Antibody Fv substitutions against a PTS IIB subunit

A threonine at the end of a helix, just ahead of a glycine-valine-glycine loop, marked the site on the target, the lactose/cellobiose-specific IIB subunit of a Bacillota PTS system. All structures, and all gains or losses in binding, were computed rather than measured.

Target: MKKILIACGSGVATSTVANQKISAYLDEHGFAGKYKIEQCQVSEVVEKSGNVDFCVSTTLVSGDVKCPVLAGLPLLTGVGLDKLYASILEEMQK

Starting Fv: VH: QVQLVQSGAEVKKPGSSVKVSCKASGGTSDAIILHWVRQAPGQGLEYLGYIDIESGIKNYNEKFKGRVTITADKSTSTAYMELSSLRSEDTAVYYCARFQLDDQGHMEIYWGQGTMVTVSS VL: DVVMTQSPLSLPVTLGQPASISCRSSQSFSSRYGPGSIYWFQQRPGQSPRRLIYKVSNRASGVPDRFSGSGSGTDFTLKISRVEAEDVGVYYCMQTYDFPPTFGQGTKLEIK

Folding the sequences together gives this model.
């Protein structure tokens, strides 16, 4: 059971879209029921990072983060999205 | 309805700077990512960079990194592209565009009307 | 940067006949990460570009079904099954696989 943290700036709708995209991708690639996603504000990432396997953030994360952080902006821009999904699959397989 | 409205045409002298604005309105997404693309007369499209209006996160095409500055004012949903040290080859139509995944997973791409920037002595 | 190469650059077509435009990338967009991030735009004279095809083969909203996209790896194609007068303009492919996005040189479609 992998725990995934999704952090977005101020947009609740943006966080929900990112969650839906990652969930759909993981379900299509054989991980249905093998992960949990928590959404948070960017300001909460450092605190929550100790309890998750990795984070995908659509904005900058600063501070002493205790998990890998993947740059999630491609989920919004569409530029580099294939590479982001490849990185997510790598984290799922660790 | 997503709309992107750009500032008007500009005529500039070599060595000066230009600042083009792009105001986003409509749509349902909190995130507004604006991309800048230019097109010299009779030529193709060239990517400059983007900004996320809400977070201020930006990235530039390396070819322009020393001369282009992209900024935003989130209170007005407006992005600005400033190009410095203008040369005649910077004469182009400058477009802003909103490249964004919608809630159905489709890439939605909306273009502004373009801003003609003419650099001549 | 990924280089996108279009052919032909000029495409005169008889009204009602098919047209085909090729776009080739300098890097393979492997199926491991998906079908590739290829977009096609139409730019009518005096207008901004308009999206035709997203993600290789998906028509954008409001685009007639005479437009289709296909391809994989390094080779991608835009087809128009029956060219109409309103199809005159310049067609561009764009990749979004890698930053920065890059465009083909454009293909000018004209009616003979």
């Amino acid at each position: 059971m992998k725990k995934i943290l999704i952090a977005c700036g101020s947009g609740v709708a943006t966080s929900t879209v990112a969650n839906q995209k990652i969930s759909a991708y993981l379900d299509e690639h054989g991980f249905a029921g093998k992960y949990k996603i928590e959404q948070c504000q960017v300001s909460e990432v450092v605190e929550k990072s100790g309890n998750v396997d990795f984070c995908v953030s659509t904005t900058l994360v600063s501070g002493d983060v205790k998990c890998p952080v993947l740059a999630g902006l491609p989920l919004l821009t569409g530029v580099g999205l294939d590479k982001l999904y490849a990185s997510i699959l790598e984290e799922m397989q660790k | 309805q997503v709309q992107l409205v750009q500032s008007g045409a500009e005529v500039k002298k070599p060595g000066s700077s230009v600042k083009v604005s792009c105001k986003a309105s409509g749509g349902t997404s909190d995130a507004i990512i604006l991309h800048w693309v230019r097109q010299a007369p009779g030529q193709g499209l060239e990517y400059l960079g983007y900004i996320d209006i809400e977070s201020g996160i930006k990235n530039y095409n390396e070819k322009f990194k020393g001369r282009v500055t992209i900024t935003a004012d989130k209170s007005t949903s407006t992005a600005y592209m400033e190009l410095s040290s203008l040369r005649s080859e910077d004469t182009a139509v400058y477009y802003c565009a909103r490249f964004q995944l919608d809630d159905q997973g489709h890439m939605e791409i909306y273009w502004g009307q373009g801003t003609m920037v003419t650099v001549s002595s | 940067d990924v280089v996108m190469t279009q052919s032909p650059l000029s495409l005169p077509v008889t009204l009602g006949q098919p047209a085909s435009i090729s776009c080739r990338s300098s890097q393979s967009f492997s199926s491991r990460y998906g079908p590739g991030s290829i977009y096609w735009f139409q730019q009518r004279p005096g207008q901004s570009p308009r999206r035709l095809i997203y993600k290789v083969s998906n028509r954008a909203s409001g685009v007639p079904d005479r437009f289709s996209g296909s391809g994989s790896g390094t080779d991608f194609t835009l087809k128009i099954s029956r060219v109409e007068a309103e199809d005159v303009g310049v067609y561009y492919c764009m990749q979004t696989y890698d930053f920065p996005p890059t465009f083909g040189q454009g293909t000018k479609l004209e009616i003979k």

Numbering ran sequentially along each chain, with binder residues marked VH or VL and target residues left unprefixed. At the start, VH I33 and VH H35 lay against that threonine, T77. CDR-L3 gathered around V79, and VL D98 formed a salt bridge with K83.

Round 1. VL G34Q, in CDR-L1, gave a large predicted loss against the starting design. The glycine had no stable target contact, and the variant could not be placed reliably, so contacts did not explain the result. The loop may have needed glycine's backbone freedom or small size.

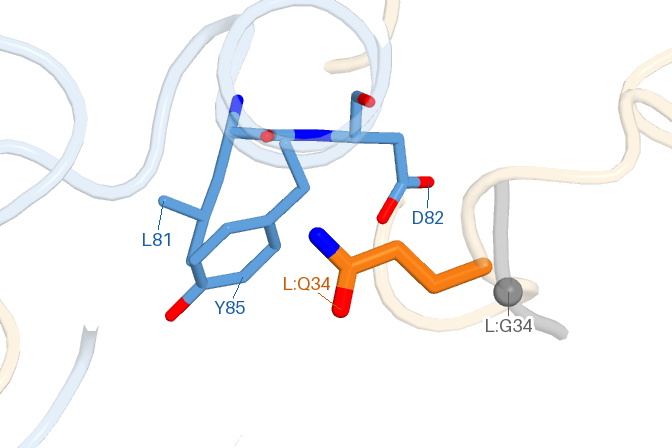
VL G34Q overlaid on the earlier pose near L81, D82 and Y85, with the old residue gray, the new one orange and target residues blue. These views use one predicted model apiece and draw its polar contacts as dashes; only those that persist from model to model count as bonds in the text.

Round 2. A predicted loss followed VL Y33N, also in CDR-L1. The tyrosine had rested against A86, whereas the asparagine variant had no dependable pose. A short polar amide probably could not replace the broad ring on this helix.

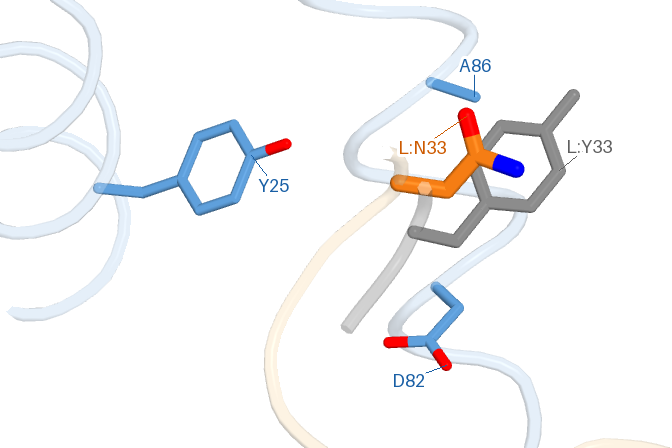
VL Y33N beside target Y25, D82 and A86.

Round 3. VL Y97V, in CDR-L3, left predicted binding about the same. Tyrosine had leaned on D82 and K83, while valine instead made a main-chain hydrogen bond with the G80 backbone. The ring appeared dispensable, but the starting design remained the current lead.

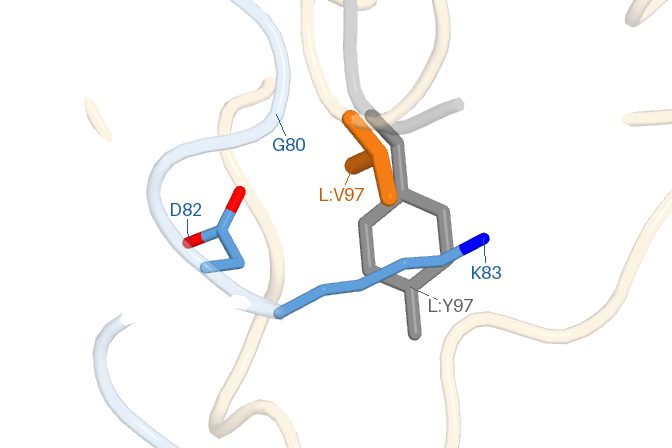
VL Y97V with target G80, D82 and K83.

Round 4. VH I33V, in CDR-H1, brought a predicted gain and became the current lead. Both residues packed against L76 and T77, so their partners alone did not explain the difference. Valine, still branched and nonpolar but one carbon smaller, may have fitted the helix end more comfortably.

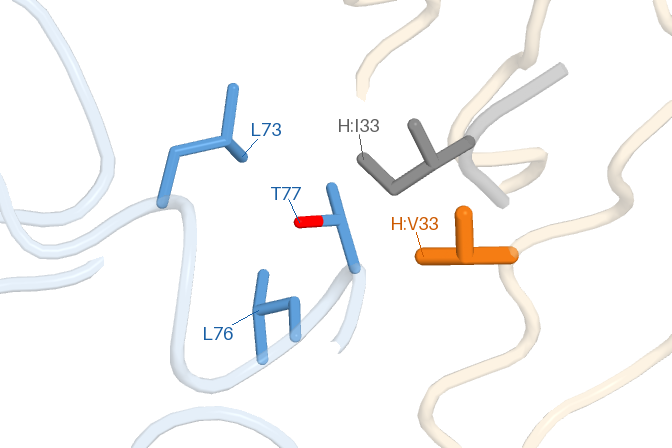
VH I33V near target L73, L76 and T77.

Round 5. With VL S31A, in CDR-L1, the prediction was essentially unchanged, and the substitution was not kept. Neither serine nor alanine engaged the target consistently, suggesting that the hydroxyl contributed little.

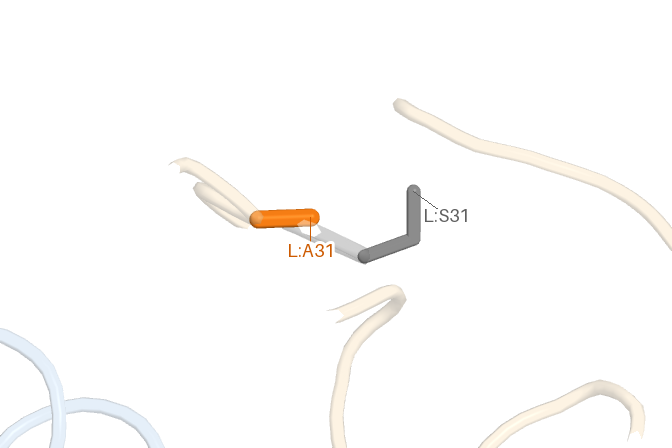
VL S31A, with no target residue near enough to draw.

Round 6. VL G34Q, now on the lead carrying VH V33, produced a large predicted loss. Here the glycine only grazed Y25 and D82, and glutamine again left the complex without a reliable arrangement. Such faint contacts pointed toward loop shape or crowding as the cause.

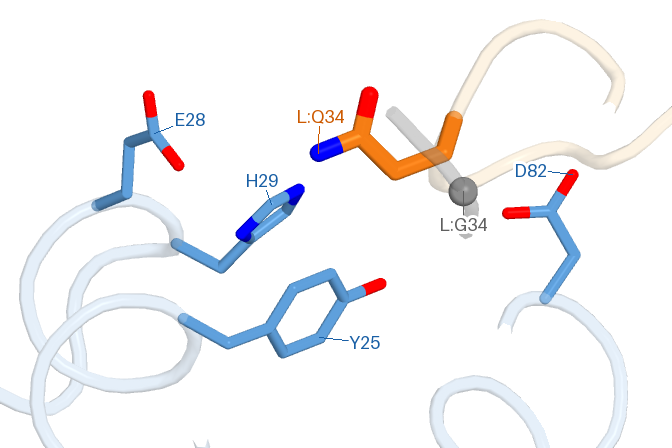
VL G34Q among target Y25, E28, H29 and D82.

Round 7. The combination VH S55L/VL S31A/VL G34Q came out as a large predicted loss. Neither serine, in CDR-H2 or CDR-L1, had held a lasting contact, and no trustworthy pose emerged. VL G34Q had done comparable damage alone and was the likely cause, leaving the effect of VH S55L unknown.

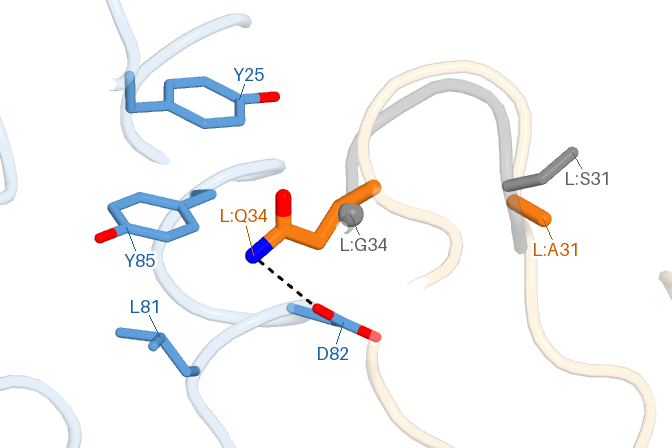
VL S31A/VL G34Q with target Y25, L81, D82 and Y85.

Round 8. For VH H35I/VH D52V/VL G34K, a large loss was predicted. VH H35 in CDR-H1 had packed on T77 and hydrogen-bonded to its backbone, while VH D52 in CDR-H2 merely brushed L76. The variant's placement was uncertain. Isoleucine's side chain could not supply that bond, and lysine displaced the sensitive glycine, but the individual effects could not be separated.

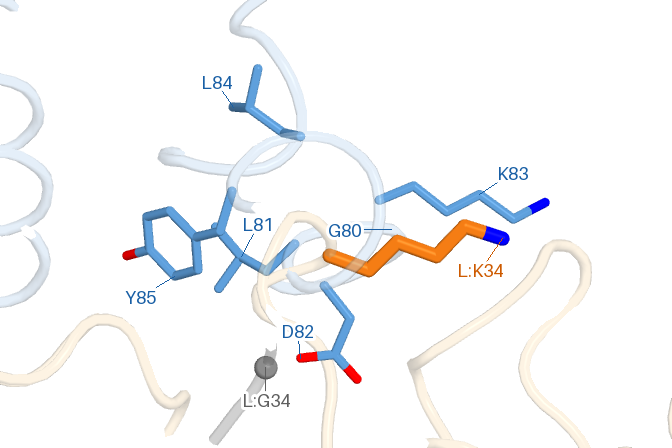
VL G34K overlaid on the earlier pose, beside target residues G80 through Y85.

Round 9. VL Y97L made no appreciable difference to the prediction and was set aside. Leucine kept the contact with K83 but not D82, and VL Y33 lost a backbone hydrogen bond to Y25. As with valine, the position seemed to tolerate an aliphatic side chain.

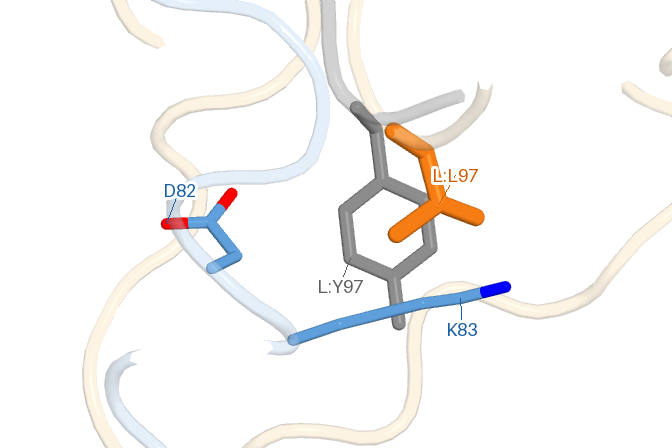
VL Y97L next to target D82 and K83.

Round 10. VH L101W, in CDR-H3, yielded a predicted gain and was carried forward. Leucine had rested only on K21. Tryptophan kept that contact, reached L75 and L81, and hydrogen-bonded to the L75 backbone. The indole, a wide nonpolar surface with an NH donor, plausibly suited both the leucines and the nearby main chain. Elsewhere, VH F99 gained contact with T77, while VL Y33 lost its Y25 bond and its packing on L89.

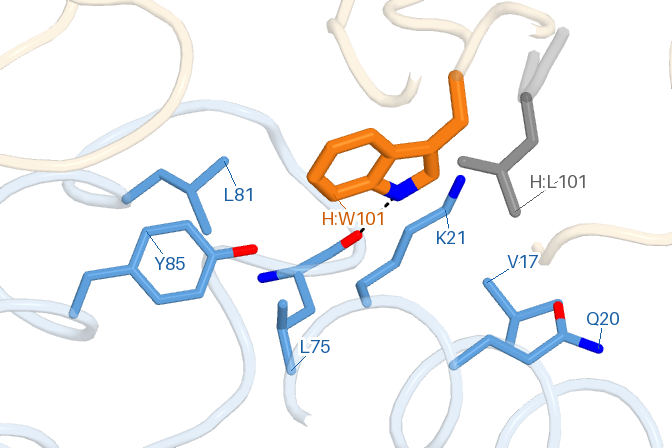
VH L101W with target V17, K21, L75 and L81.

Round 11. VH F99Y, in CDR-H3, resulted in a predicted loss. Phenylalanine had covered T77 and G78, but tyrosine retained only G78, and VH W101 lost both its packing and its hydrogen bond with L75. VH I57 picked up L73 and VL Y33 recovered Y25 and L89, evidently without compensating. The added hydroxyl may have pushed CDR-H3 out of position.

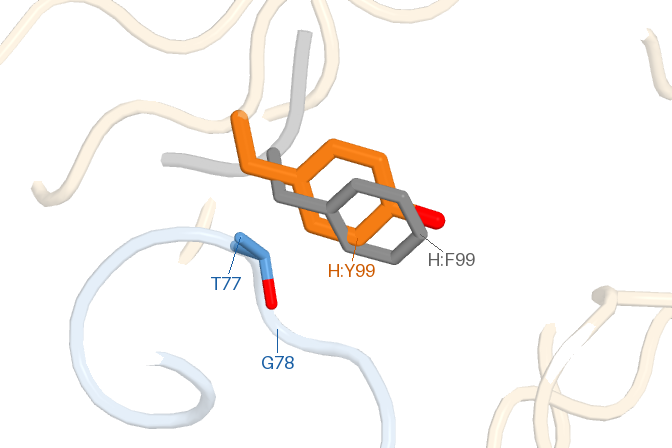
VH F99Y beside target T77 and G78.

Round 12. Together, VH D52V/VL S31A/VL Y97L gave a predicted gain, and all three entered the current lead. VH position 52 traded a marginal contact with L76 for one with L73, VL A31 made no steady contact, and VL L97 held K83 but not D82. VH I57 lost T59. These contacts did not explain the gain. Both VL substitutions had been neutral on an earlier lead, so removing a charge near the target's leucines was a plausible reason, although VH D52V was never tested alone.

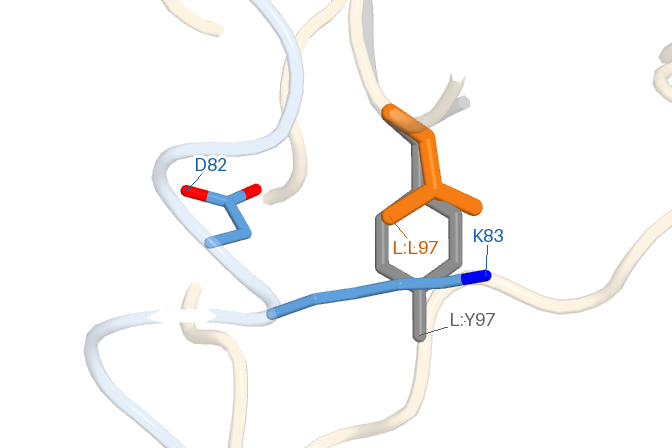
VL Y97L shown with target D82 and K83.

Round 13. VH D30P, in CDR-H1, led to a predicted loss. Proline kept the aspartate's contact with V17 and added A13, and VH I57 reached L73, yet VH W101 no longer packed on L75. The rigid proline may have shifted the interface at the tryptophan's expense.

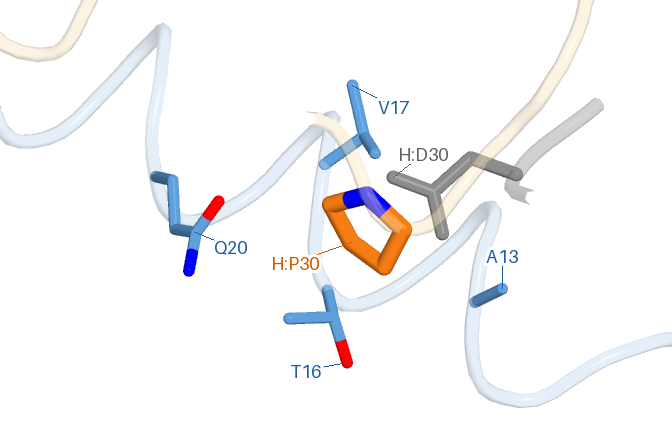
VH D30P near target A13, T16, V17 and Q20.

Round 14. VH F99V/VL G34Q/VL G36A registered a large predicted loss. Valine only skimmed T77, where phenylalanine had packed on T77 and G78. VL Q34 grazed Y25, and VL A36, like the glycine before it, hardly met D82. VH W101 lost its L75 hydrogen bond and L81 contact, and VH M107 lost G78. A new backbone hydrogen bond between VL R32 and Y25, and VL L97 packing on D82, did not offset this. Both weakened CDR-H3 packing and replacement of VL G34 could have contributed.

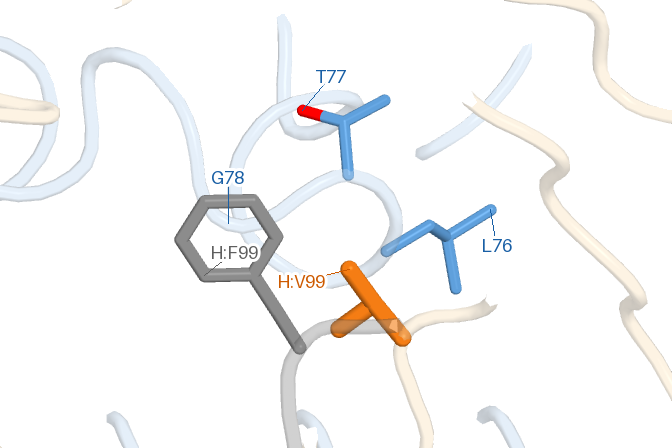
VH F99V with target L76, T77 and G78.

Round 15. With VH V33Q came a large predicted loss. Glutamine still touched T77 but exchanged valine's packing on L76 for a hydrogen bond to its backbone. VH H35 lost its hold on T77, and VH W101 gave up packing on L75 while gaining G78 and a bond to the L76 backbone. VH I57 also gained L73. The longer polar side chain apparently disrupted a snug nonpolar fit that new hydrogen bonds could not replace.

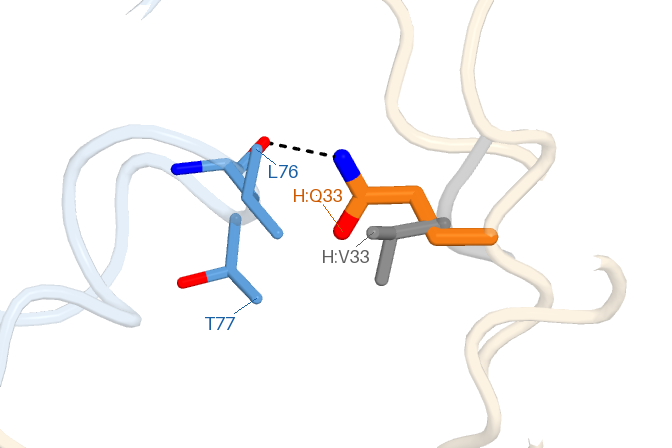
VH V33Q beside target L76 and T77.

The best design was the round 12 lead, VH I33V/VH D52V/VH L101W/VL S31A/VL Y97L. It showed a large predicted gain over the start, with moderate confidence in the modelled interface.

Final Fv: VH: QVQLVQSGAEVKKPGSSVKVSCKASGGTSDAIVLHWVRQAPGQGLEYLGYIVIESGIKNYNEKFKGRVTITADKSTSTAYMELSSLRSEDTAVYYCARFQWDDQGHMEIYWGQGTMVTVSS VL: DVVMTQSPLSLPVTLGQPASISCRSSQSFSARYGPGSIYWFQQRPGQSPRRLIYKVSNRASGVPDRFSGSGSGTDFTLKISRVEAEDVGVYYCMQTLDFPPTFGQGTKLEIK

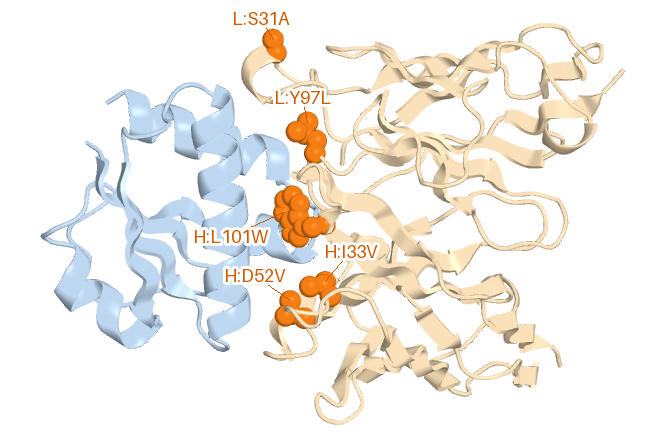
The final complex, with the target pale blue, the binder pale orange and side chains that differ from the start as orange spheres.

The predictions favored close packing around the target stretch from L75 to L81. That meant a small nonpolar valine at VH 33 against L76 and T77, phenylalanine at VH 99 over T77 and G78, and tryptophan at VH 101 spanning K21, L75 and L81 while bonding to the L75 backbone. Other modelled supports were never varied alone: VH H35 bonded to the T77 backbone, VL T96, VL F99 and VL P101 surrounded V79, VL S37 bonded to D82, and acidic VL D98 paired with K83.

The predictions also favored keeping tyrosine at VL 33 and glycine at VL 34, whereas VL 31 and VL 97 tolerated the substitutions tried, and valine at VH 52 was supported only in combination. They disfavored long side chains at VL 34, glutamine at VH 33, a hydroxyl on VH F99 and proline at VH 30, even where new contacts appeared.